The binder covers a stretch of β-strands and the adjoining helices on large ribosomal subunit protein bL17c, a surface where hydrophobic patches lie among charged side chains.

Target sequence: MRHRRSGRKFGRASAPRKAMYRIMVTDLLRHEVIRTTHAKSKEVAPLAEKMVTHAKRGDLHNRRQAAAFITDKKVLSKAFDELADRYRDRNGGYTRVIKLGKRAGDGAEMALIELVD

The starting antibody Fv: VH: QVQLVQSGAEVKKPGSSVKVSCKASGGTSSNYSVSWVRQAPGQGLEYLGWIFPNNDSIKYNEKFKGRVTITADKSTSTAYMELSSLRSEDTAVYYCARIEFDEDNGSESLYWGQGTMVTVSS VL: DVVMTQSPLSLPVTLGQPASISCRSSQSVQTFDGENYLYWFQQRPGQSPRRLIYKASNRDSGVPDRFSGSGSGTDFTLKISRVEAEDVGVYYCMQDLLFPITFGQGTKLEIK

Backbone model:
């Protein structure tokens, strides 16, 4: 039985795509609202929430895990020094997605993604 | 077309609060936002925050940290901005701006209120 | 916050001549999909702001074709091909990709 196409395709798509999501998650944590496609917001939301979970756990291991993903030291510090405290009594659901409708051209569904208050 | 009518000018003392209203007529979209922007005399535009009444999204510019409250009454199509602990530097014209999002073609129709002058003086 | 810097801040122009206003952002206002969330507004004396250009280069409904926008990323330009008396006012750039929404300082256009 033939496996899926070689890891070459997934690996290449995974690497640039991962770099994009790292930047997007970092921007979301920095600005607390970003614009993107709805499809990308579905990928960003769980990644951002994972970073908030690392920040809430707060130990060196979790800080190192978050540092490997978040691309900006100031944003990493914001997550651990501010966002962790903000969400200490909340168990998940740290983000909200607002659909904005289709864009002209390719018809992609657009969205805002934000940190909940 | 959509029209936004804001409440009238107000004169306030330092330390007090003001609440400005913005009533929409003719709006038909269920997907819309209302933003608040102010302009001090002779100065530029400054963003205060937004509300998406049908999405439970309310965001504030951190510069106003705890002094601004934005609300909406969907039954009357009216949005409100309340600014507390007023200072003389809060003297400005306050505008509401409404964006209606067309789900089918992605257009963002933008409407402005006429502005509300708020003067803070002792 | 994303800082929006306009140049010039004062723009005296002879009637019928072209005008050009620059806007530079402190970080990119372009998405990975190539869209620029940069807007131009006109505020005539005593009036509310009016959107002229959305997403860097698109004229809003009812805006004369003498207005055009261009640029990408961090550098944007508004051009008026032939200034008319009704064009007097203050022009603002704005970005709404990253919260909070931020405006340029404004460029006051005057007929000299």
């Amino acid at each position: 039985m033939r496996h899926r196409r070689s890891g070459r395709k997934f690996g290449r798509a995974s690497a640039p795509r991962k770099a994009m999501y790292r930047i997007m998650v970092t921007d979301l944590l920095r600005h607390e609202v970003i614009r993107t496609t709805h499809a990308k917001s579905k990928e960003v939301a769980p990644l951002a929430e994972k970073m908030v979970t690392h920040a809430k756990r707060g130990d060196l291991h979790n800080r190192r895990q978050a540092a490997a993903f978040i691309t900006d030291k100031k944003v990493l510090s914001k997550a651990f020094d501010e966002l962790a405290d903000r969400y200490r009594d909340r168990n998940g659901g740290y983000t909200r997605v607002i659909k904005l409708g289709k864009r002209a051209g390719d018809g992609a569904e657009m969205a805002l993604i934000e940190l909940v208050d | 077309q959509v029209q936004l009518v804001q409440s009238g000018a107000e004169v306030k003392k330092p330390g007090s609060s003001v609440k400005v209203s913005c009533k929409a007529s003719g709006g038909t979209s269920s997907n819309y936002s209302v933003s608040w922007v102010r302009q001090a005399p002779g100065q530029g535009l400054e963003y205060l925050g937004w509300i998406f009444p049908n999405n439970d999204s309310i965001k504030y510019n951190e510069k106003f940290k705890g002094r601004v409250t934005i609300t909406a009454d969907k039954s009357t199509s009216t949005a409100y901005m309340e600014l507390s602990s007023l200072r003389s530097e809060d003297t400005a014209v306050y505008y509401c701006a409404r964006i209606e999002f067309d789900e089918d073609n992605g257009s963002e129709s933008l409407y402005w209120g006429q502005g509300t002058m708020v003067t803070v003086s002792s | 916050d994303v800082v929006m810097t306009q140049s010039p801040l004062s723009l005296p122009v002879t009637l019928g001549q072209p005008a050009s206003i620059s806007c530079r952002s402190s970080q990119s206002v372009q998405t990975f999909d190539g869209e620029n969330y940069l807007y131009w507004f006109q505020q005539r004396p005593g009036q509310s702001p009016r959107r002229l250009i959305y997403k860097a280069s698109n004229r809003d409904s009812g805006v004369p074709d003498r207005f055009s926008g261009s640029g990408s990323g961090t550098d944007f330009t508004l051009k008026i091909s032939r200034v008319e008396a009704e064009d007097v006012g203050v022009y603002y750039c704005m970005q709404d990709l990253l919260f909070p929404i931020t405006f340029g300082q404004g460029t006051k256009l005057e007929i000299k």

Binder residues are labelled heavy or light, and numbering runs sequentially along each chain. All structures and outcomes here come from computation, not measurement. Each round mutates the working design, the best so far, and is compared with it.

## Round 1

What does heavy N105D do in CDR-H3?

Result: Predicted affinity falls. The asparagine only grazes target K102, and with aspartate the complex cannot be modelled reliably. So faint a contact does not explain the loss.

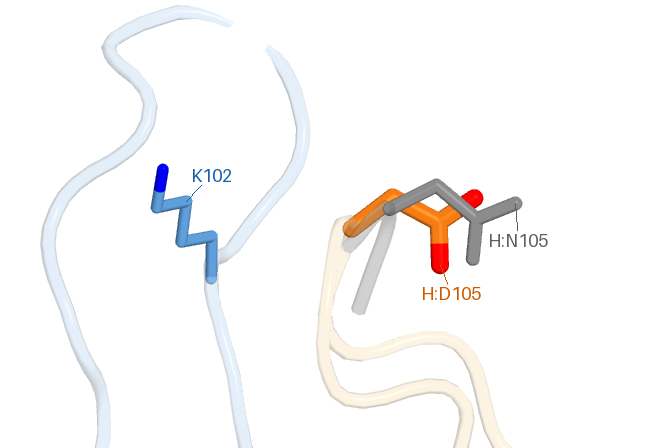
Heavy N105D near target K102, with the old side chain gray, the new one orange and target residues blue. These views use one predicted model apiece and draw its polar contacts as dashes; the text follows the consensus of the predictions, so the two can differ.

## Round 2

How does heavy E108D, in the same loop, fare?

Result: It is far inferior by the score. Glutamate just reaches target R35, while the aspartate variant has no dependable placement. The charge is unchanged, so side-chain length may matter.

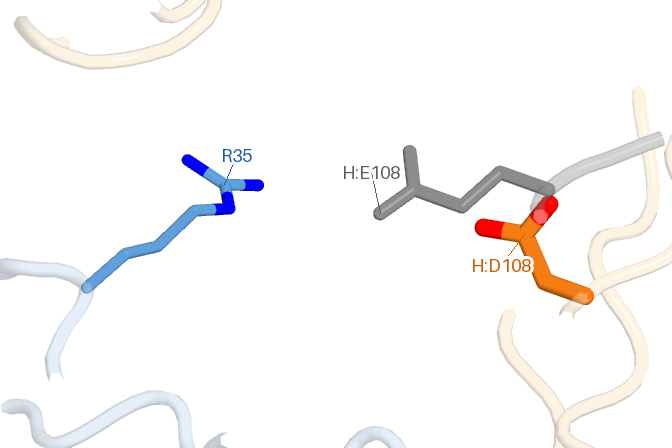
Heavy E108D beside target R35.

## Round 3

What follows from light L98H in CDR-L3?

Result: The mutation is computed to be strongly unfavorable. Leucine rests against target H31, and histidine leaves the binding geometry uncertain. A polar ring is probably a poor substitute for this aliphatic contact.

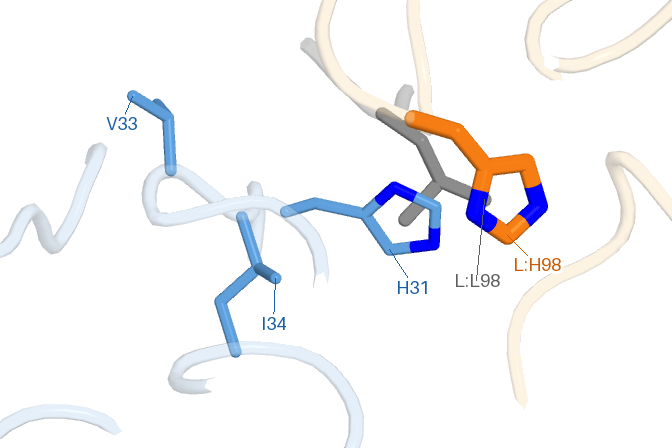
Light L98H with target H31, V33 and I34.

## Round 4

What if light T31S removes a methyl group from CDR-L1?

Result: Predicted affinity rises, and this becomes the working design. Threonine hardly meets target R35, whereas serine hydrogen-bonds to its backbone, perhaps because the smaller residue can approach more closely.

Nearby, light D33 trades its salt bridges with target K40 and R103 for packing against target T36 and M110 and a backbone hydrogen bond to R103. Light D96 loses its backbone hydrogen bond to target R35.

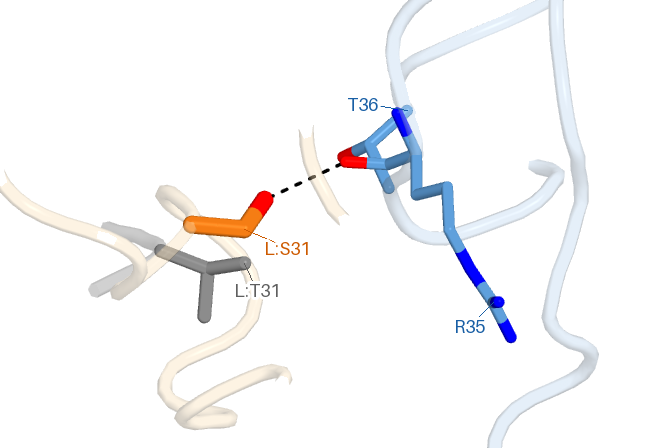
Light T31S beside target R35 and T36.

## Round 5

How does heavy S57Y in CDR-H2 compare?

Result: It is inferior by the score. Serine hydrogen-bonds to target E114. With tyrosine the antibody docks differently, setting the ring against target R63, A67 and L76, which suggests a poor fit at the original site.

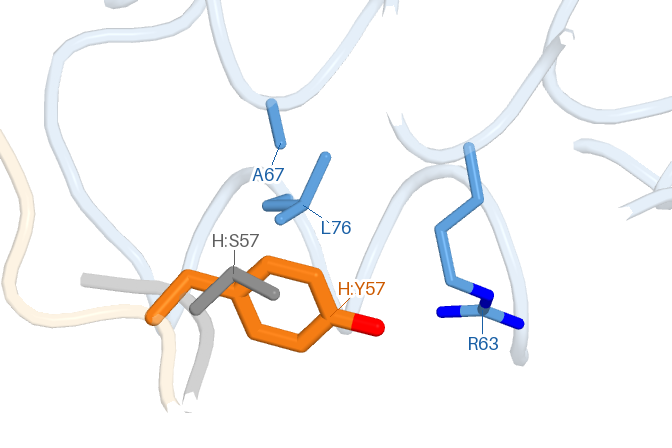
Heavy S57Y with target R63, A67 and L76.

## Round 6

What comes of heavy N55Y/L110D together with light S31D?

Result: Predicted affinity falls steeply, and no reliable complex emerges. Beforehand, heavy N55 contacts target R96 and I98, heavy L110 has no stable target partner, and light S31 bonds to the backbone of target R35. Losing that serine could be costly, but the three effects cannot be separated.

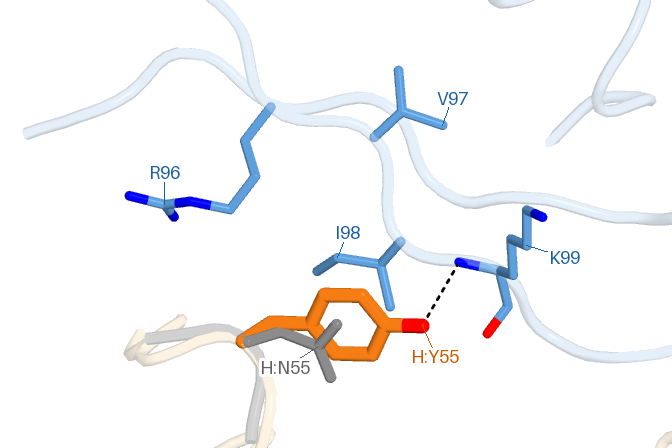
Heavy N55Y along target R96 to K99.

## Round 7

What happens with heavy N105Y?

Result: The variant is far inferior by the score. A glancing contact with target K102 gives way to an unresolved binding mode. Aspartate also fares poorly here on its own, so asparagine may help shape CDR-H3, though the contacts do not show this.

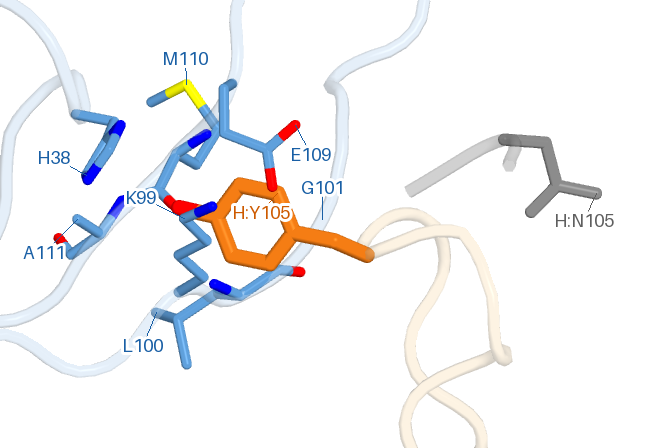
Heavy N105Y near target H38, L100 and M110.

## Round 8

What is the effect of light S31Y?

Result: It is computed to be highly unfavorable. Serine's hydrogen bond to the target R35 backbone has no clear replacement, as the variant cannot be placed with confidence. Since serine also outranks threonine, space here appears tight.

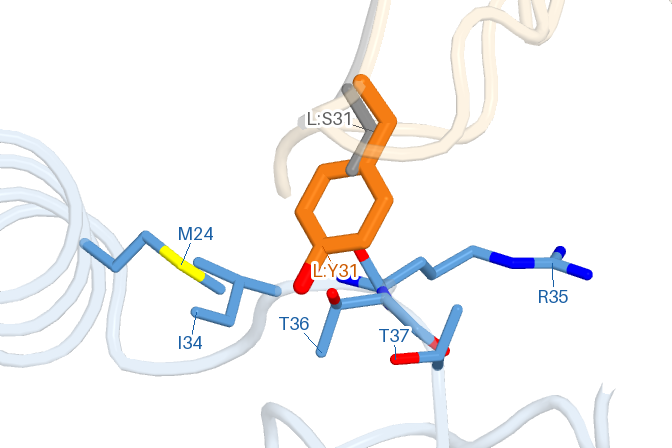
Light S31Y with target M24 and I34 to T37.

## Round 9

How does the combination heavy N55Y/D56G/N105D perform?

Result: It is superior by the score, and all three mutations are carried forward. Heavy Y55 keeps asparagine's backbone hydrogen bond to target R96 and its packing against I98, and adds a hydrogen bond to the target K99 backbone. Heavy G56 merely brushes target R96, where aspartate makes a backbone hydrogen bond, and heavy D105 gives up the faint contact with target K102.

Elsewhere, light F32 and light D96 gain backbone hydrogen bonds to target K40 and R35 respectively, and light E35 settles against target R103. Heavy K59 loses its bonds to target L115 and D117, and heavy E108 loses a salt bridge with target R35. Tyrosine's longer reach may help, but no single mutation can be credited, and heavy N105D alone is unfavorable in round 1.

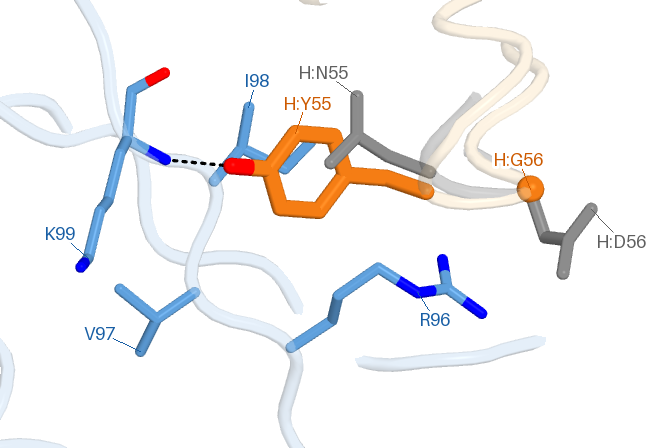
Heavy N55Y/D56G along target R96 to K99.

## Round 10

What does heavy G106D change in CDR-H3?

Result: Predicted affinity is about level, and the working design keeps glycine. A backbone-to-backbone hydrogen bond with target K102 becomes marginal contact with K102, R103 and A104. Light F32 also loses its packing with target M20, and light E35 with target R103. An acid near basic residues might offset these losses.

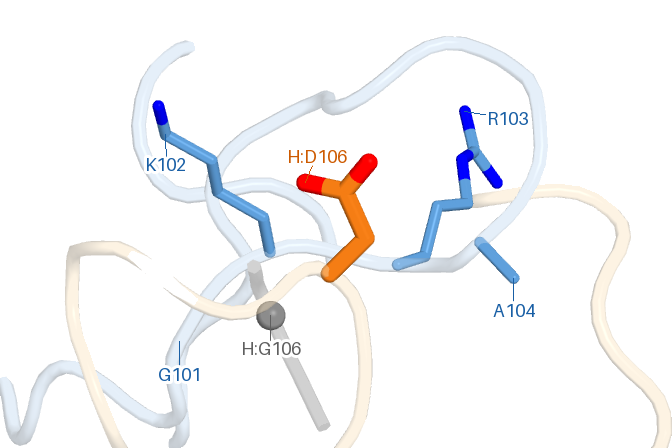
Heavy G106D beside target G101 to A104.

## Round 11

What about heavy S57T with light F32L/Y37F?

Result: The set is computed to be strongly unfavorable, with no trustworthy docking. In the working design, heavy S57 bonds to target E114, light F32 covers the helical target residues M20, I23 and M24, and light Y37 lies against target R35. The mutations look conservative, but each alters a contact residue.

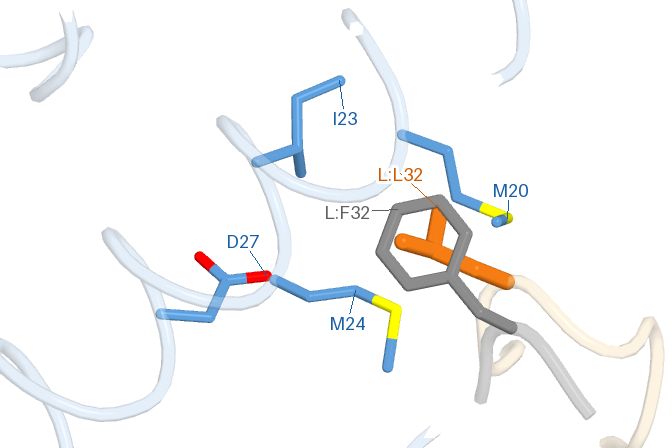
Light F32L with target M20, I23, M24 and D27.

## Round 12

Where do heavy D102E and light S31R/D33I lead?

Result: Predicted affinity falls sharply, and the new contacts are uncertain. Heavy D102 has no persistent target contact, while light S31 and D33 engage target R35, T36, R103 and M110. Adding arginine and removing an acid may suit this basic area poorly, though neither change is tested alone.

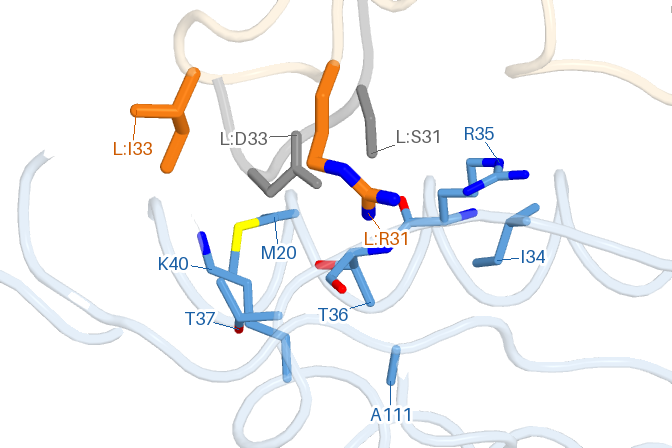
Light S31R/D33I near target R35, T36 and K40.

## Round 13

How does light L98I compare?

Result: It is computed to be favorable and joins the working design. Isoleucine sits against target H31 just as leucine does. Its different branching may fit more snugly, but the contacts do not explain the gain.

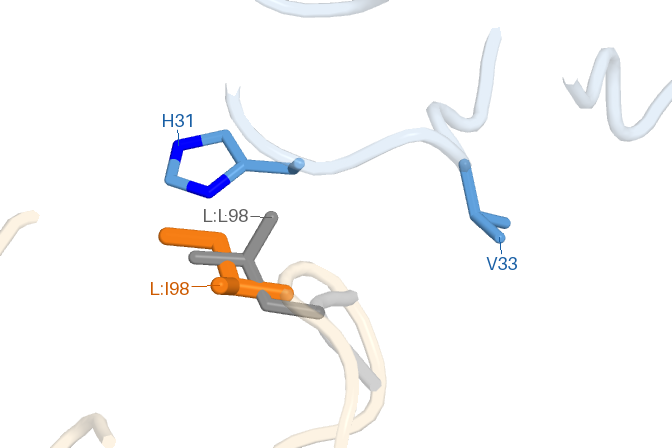
Light L98I beside target H31 and V33.

## Round 14

What happens when heavy S57H accompanies light F32W/Y37W?

Result: This variant is far inferior by the score and finds no convincing orientation. The original residues contact target E114, the M20/I23/M24 patch and R35, respectively. All three replacements are larger, so crowding is plausible, but it cannot be traced to one site.

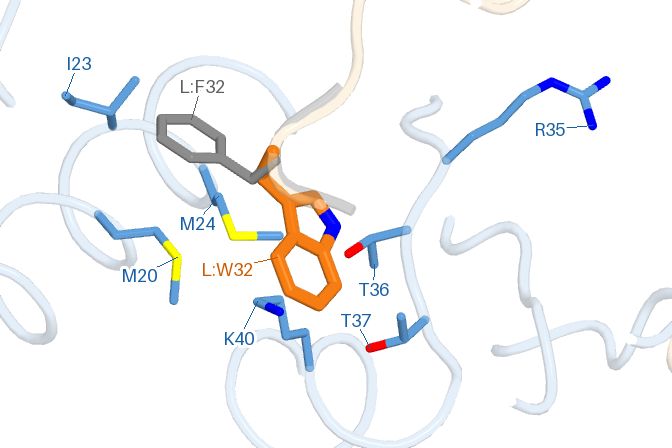
Light F32W with target M20, I23, M24 and R35.

## Round 15

What does heavy F101M do in CDR-H3?

Result: The score is essentially unchanged, and phenylalanine stays. Both side chains lean on target L100, suggesting that this contact needs hydrophobic surface more than an aromatic ring.

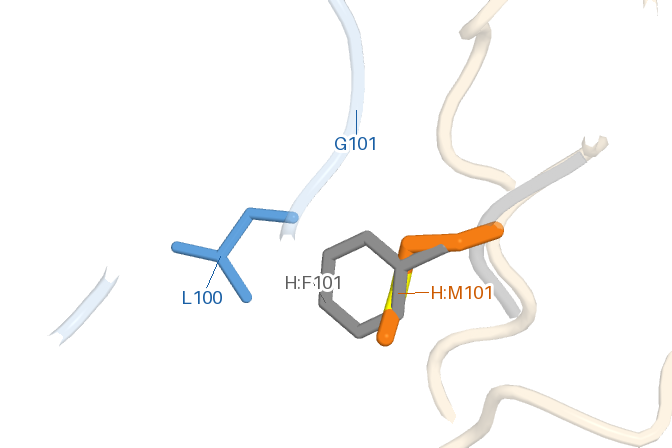
Heavy F101M beside target L100 and G101.

## Round 16

How does heavy I58T fare with light S31D/I98Y?

Result: Predicted affinity falls a long way, and the complex is poorly defined. Heavy I58 only skims target D117, whereas light S31 bonds to the target R35 backbone and light I98 meets target H31. Both light positions are sensitive to single mutations, making them the likelier, though unproven, causes.

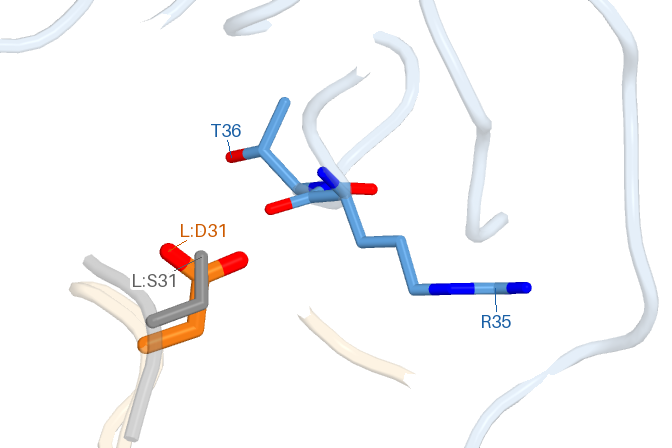
Light S31D beside target R35 and T36.

## Round 17

What is the effect of heavy S57T by itself?

Result: It is computed to be highly unfavorable. Threonine retains a hydroxyl like the one serine offers target E114, yet no reliable binding mode is found. Taken with the tyrosine variant, this suggests little room for anything larger than serine. This mutation could also be enough to account for round 11.

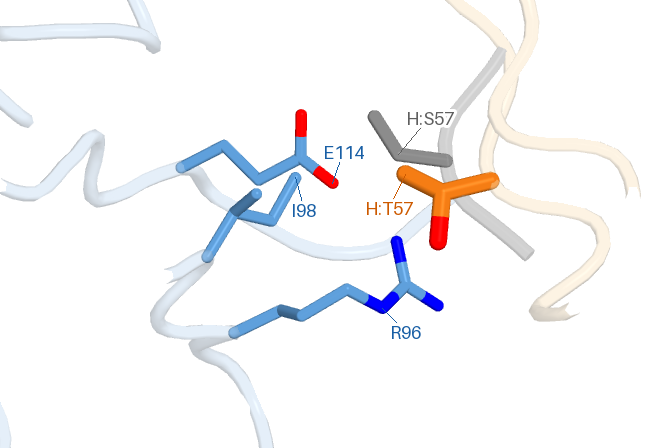
Heavy S57T with target R96, I98 and E114.

## The best design

The best design overall comes from round 13 and carries heavy N55Y/D56G/N105D and light T31S/L98I. It is far superior to the start by the score, and its interface is predicted with moderate confidence.

Its sequence: VH: QVQLVQSGAEVKKPGSSVKVSCKASGGTSSNYSVSWVRQAPGQGLEYLGWIFPNYGSIKYNEKFKGRVTITADKSTSTAYMELSSLRSEDTAVYYCARIEFDEDDGSESLYWGQGTMVTVSS VL: DVVMTQSPLSLPVTLGQPASISCRSSQSVQSFDGENYLYWFQQRPGQSPRRLIYKASNRDSGVPDRFSGSGSGTDFTLKISRVEAEDVGVYYCMQDLIFPITFGQGTKLEIK

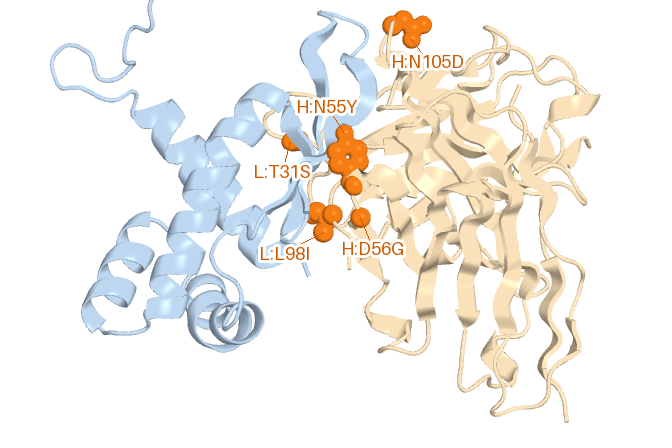
The whole final complex, with the target pale blue, the binder pale orange and side chains that differ from the start as orange spheres.

## What does this target want from a binder?

The predictions favor hydrophobic cover for the target's strands: heavy W50 on V33 and L112, heavy F52 on I98 and L100, and phenylalanine or methionine at heavy 101 on L100. Heavy Y55, favored as part of a combination, adds packing on target I98 and hydrogen bonds to target R96 and K99. On the helices, the best model places light F32 over target M20, I23 and M24, and an aliphatic residue at light 98, preferably isoleucine, against target H31.

Among polar contacts, the predictions favor small serines at light 31 and heavy 57, bonding to the target R35 backbone and to target E114. The acidic light D96 and light E35 pair with target R35 and R103, respectively.

They disfavor larger residues at either serine, histidine at light 98, tyrosine at heavy 105 and a shorter acid at heavy 108. Replacements of light F32, D33 and Y37 appear only in unfavorable combinations, so their individual tolerance remains unknown.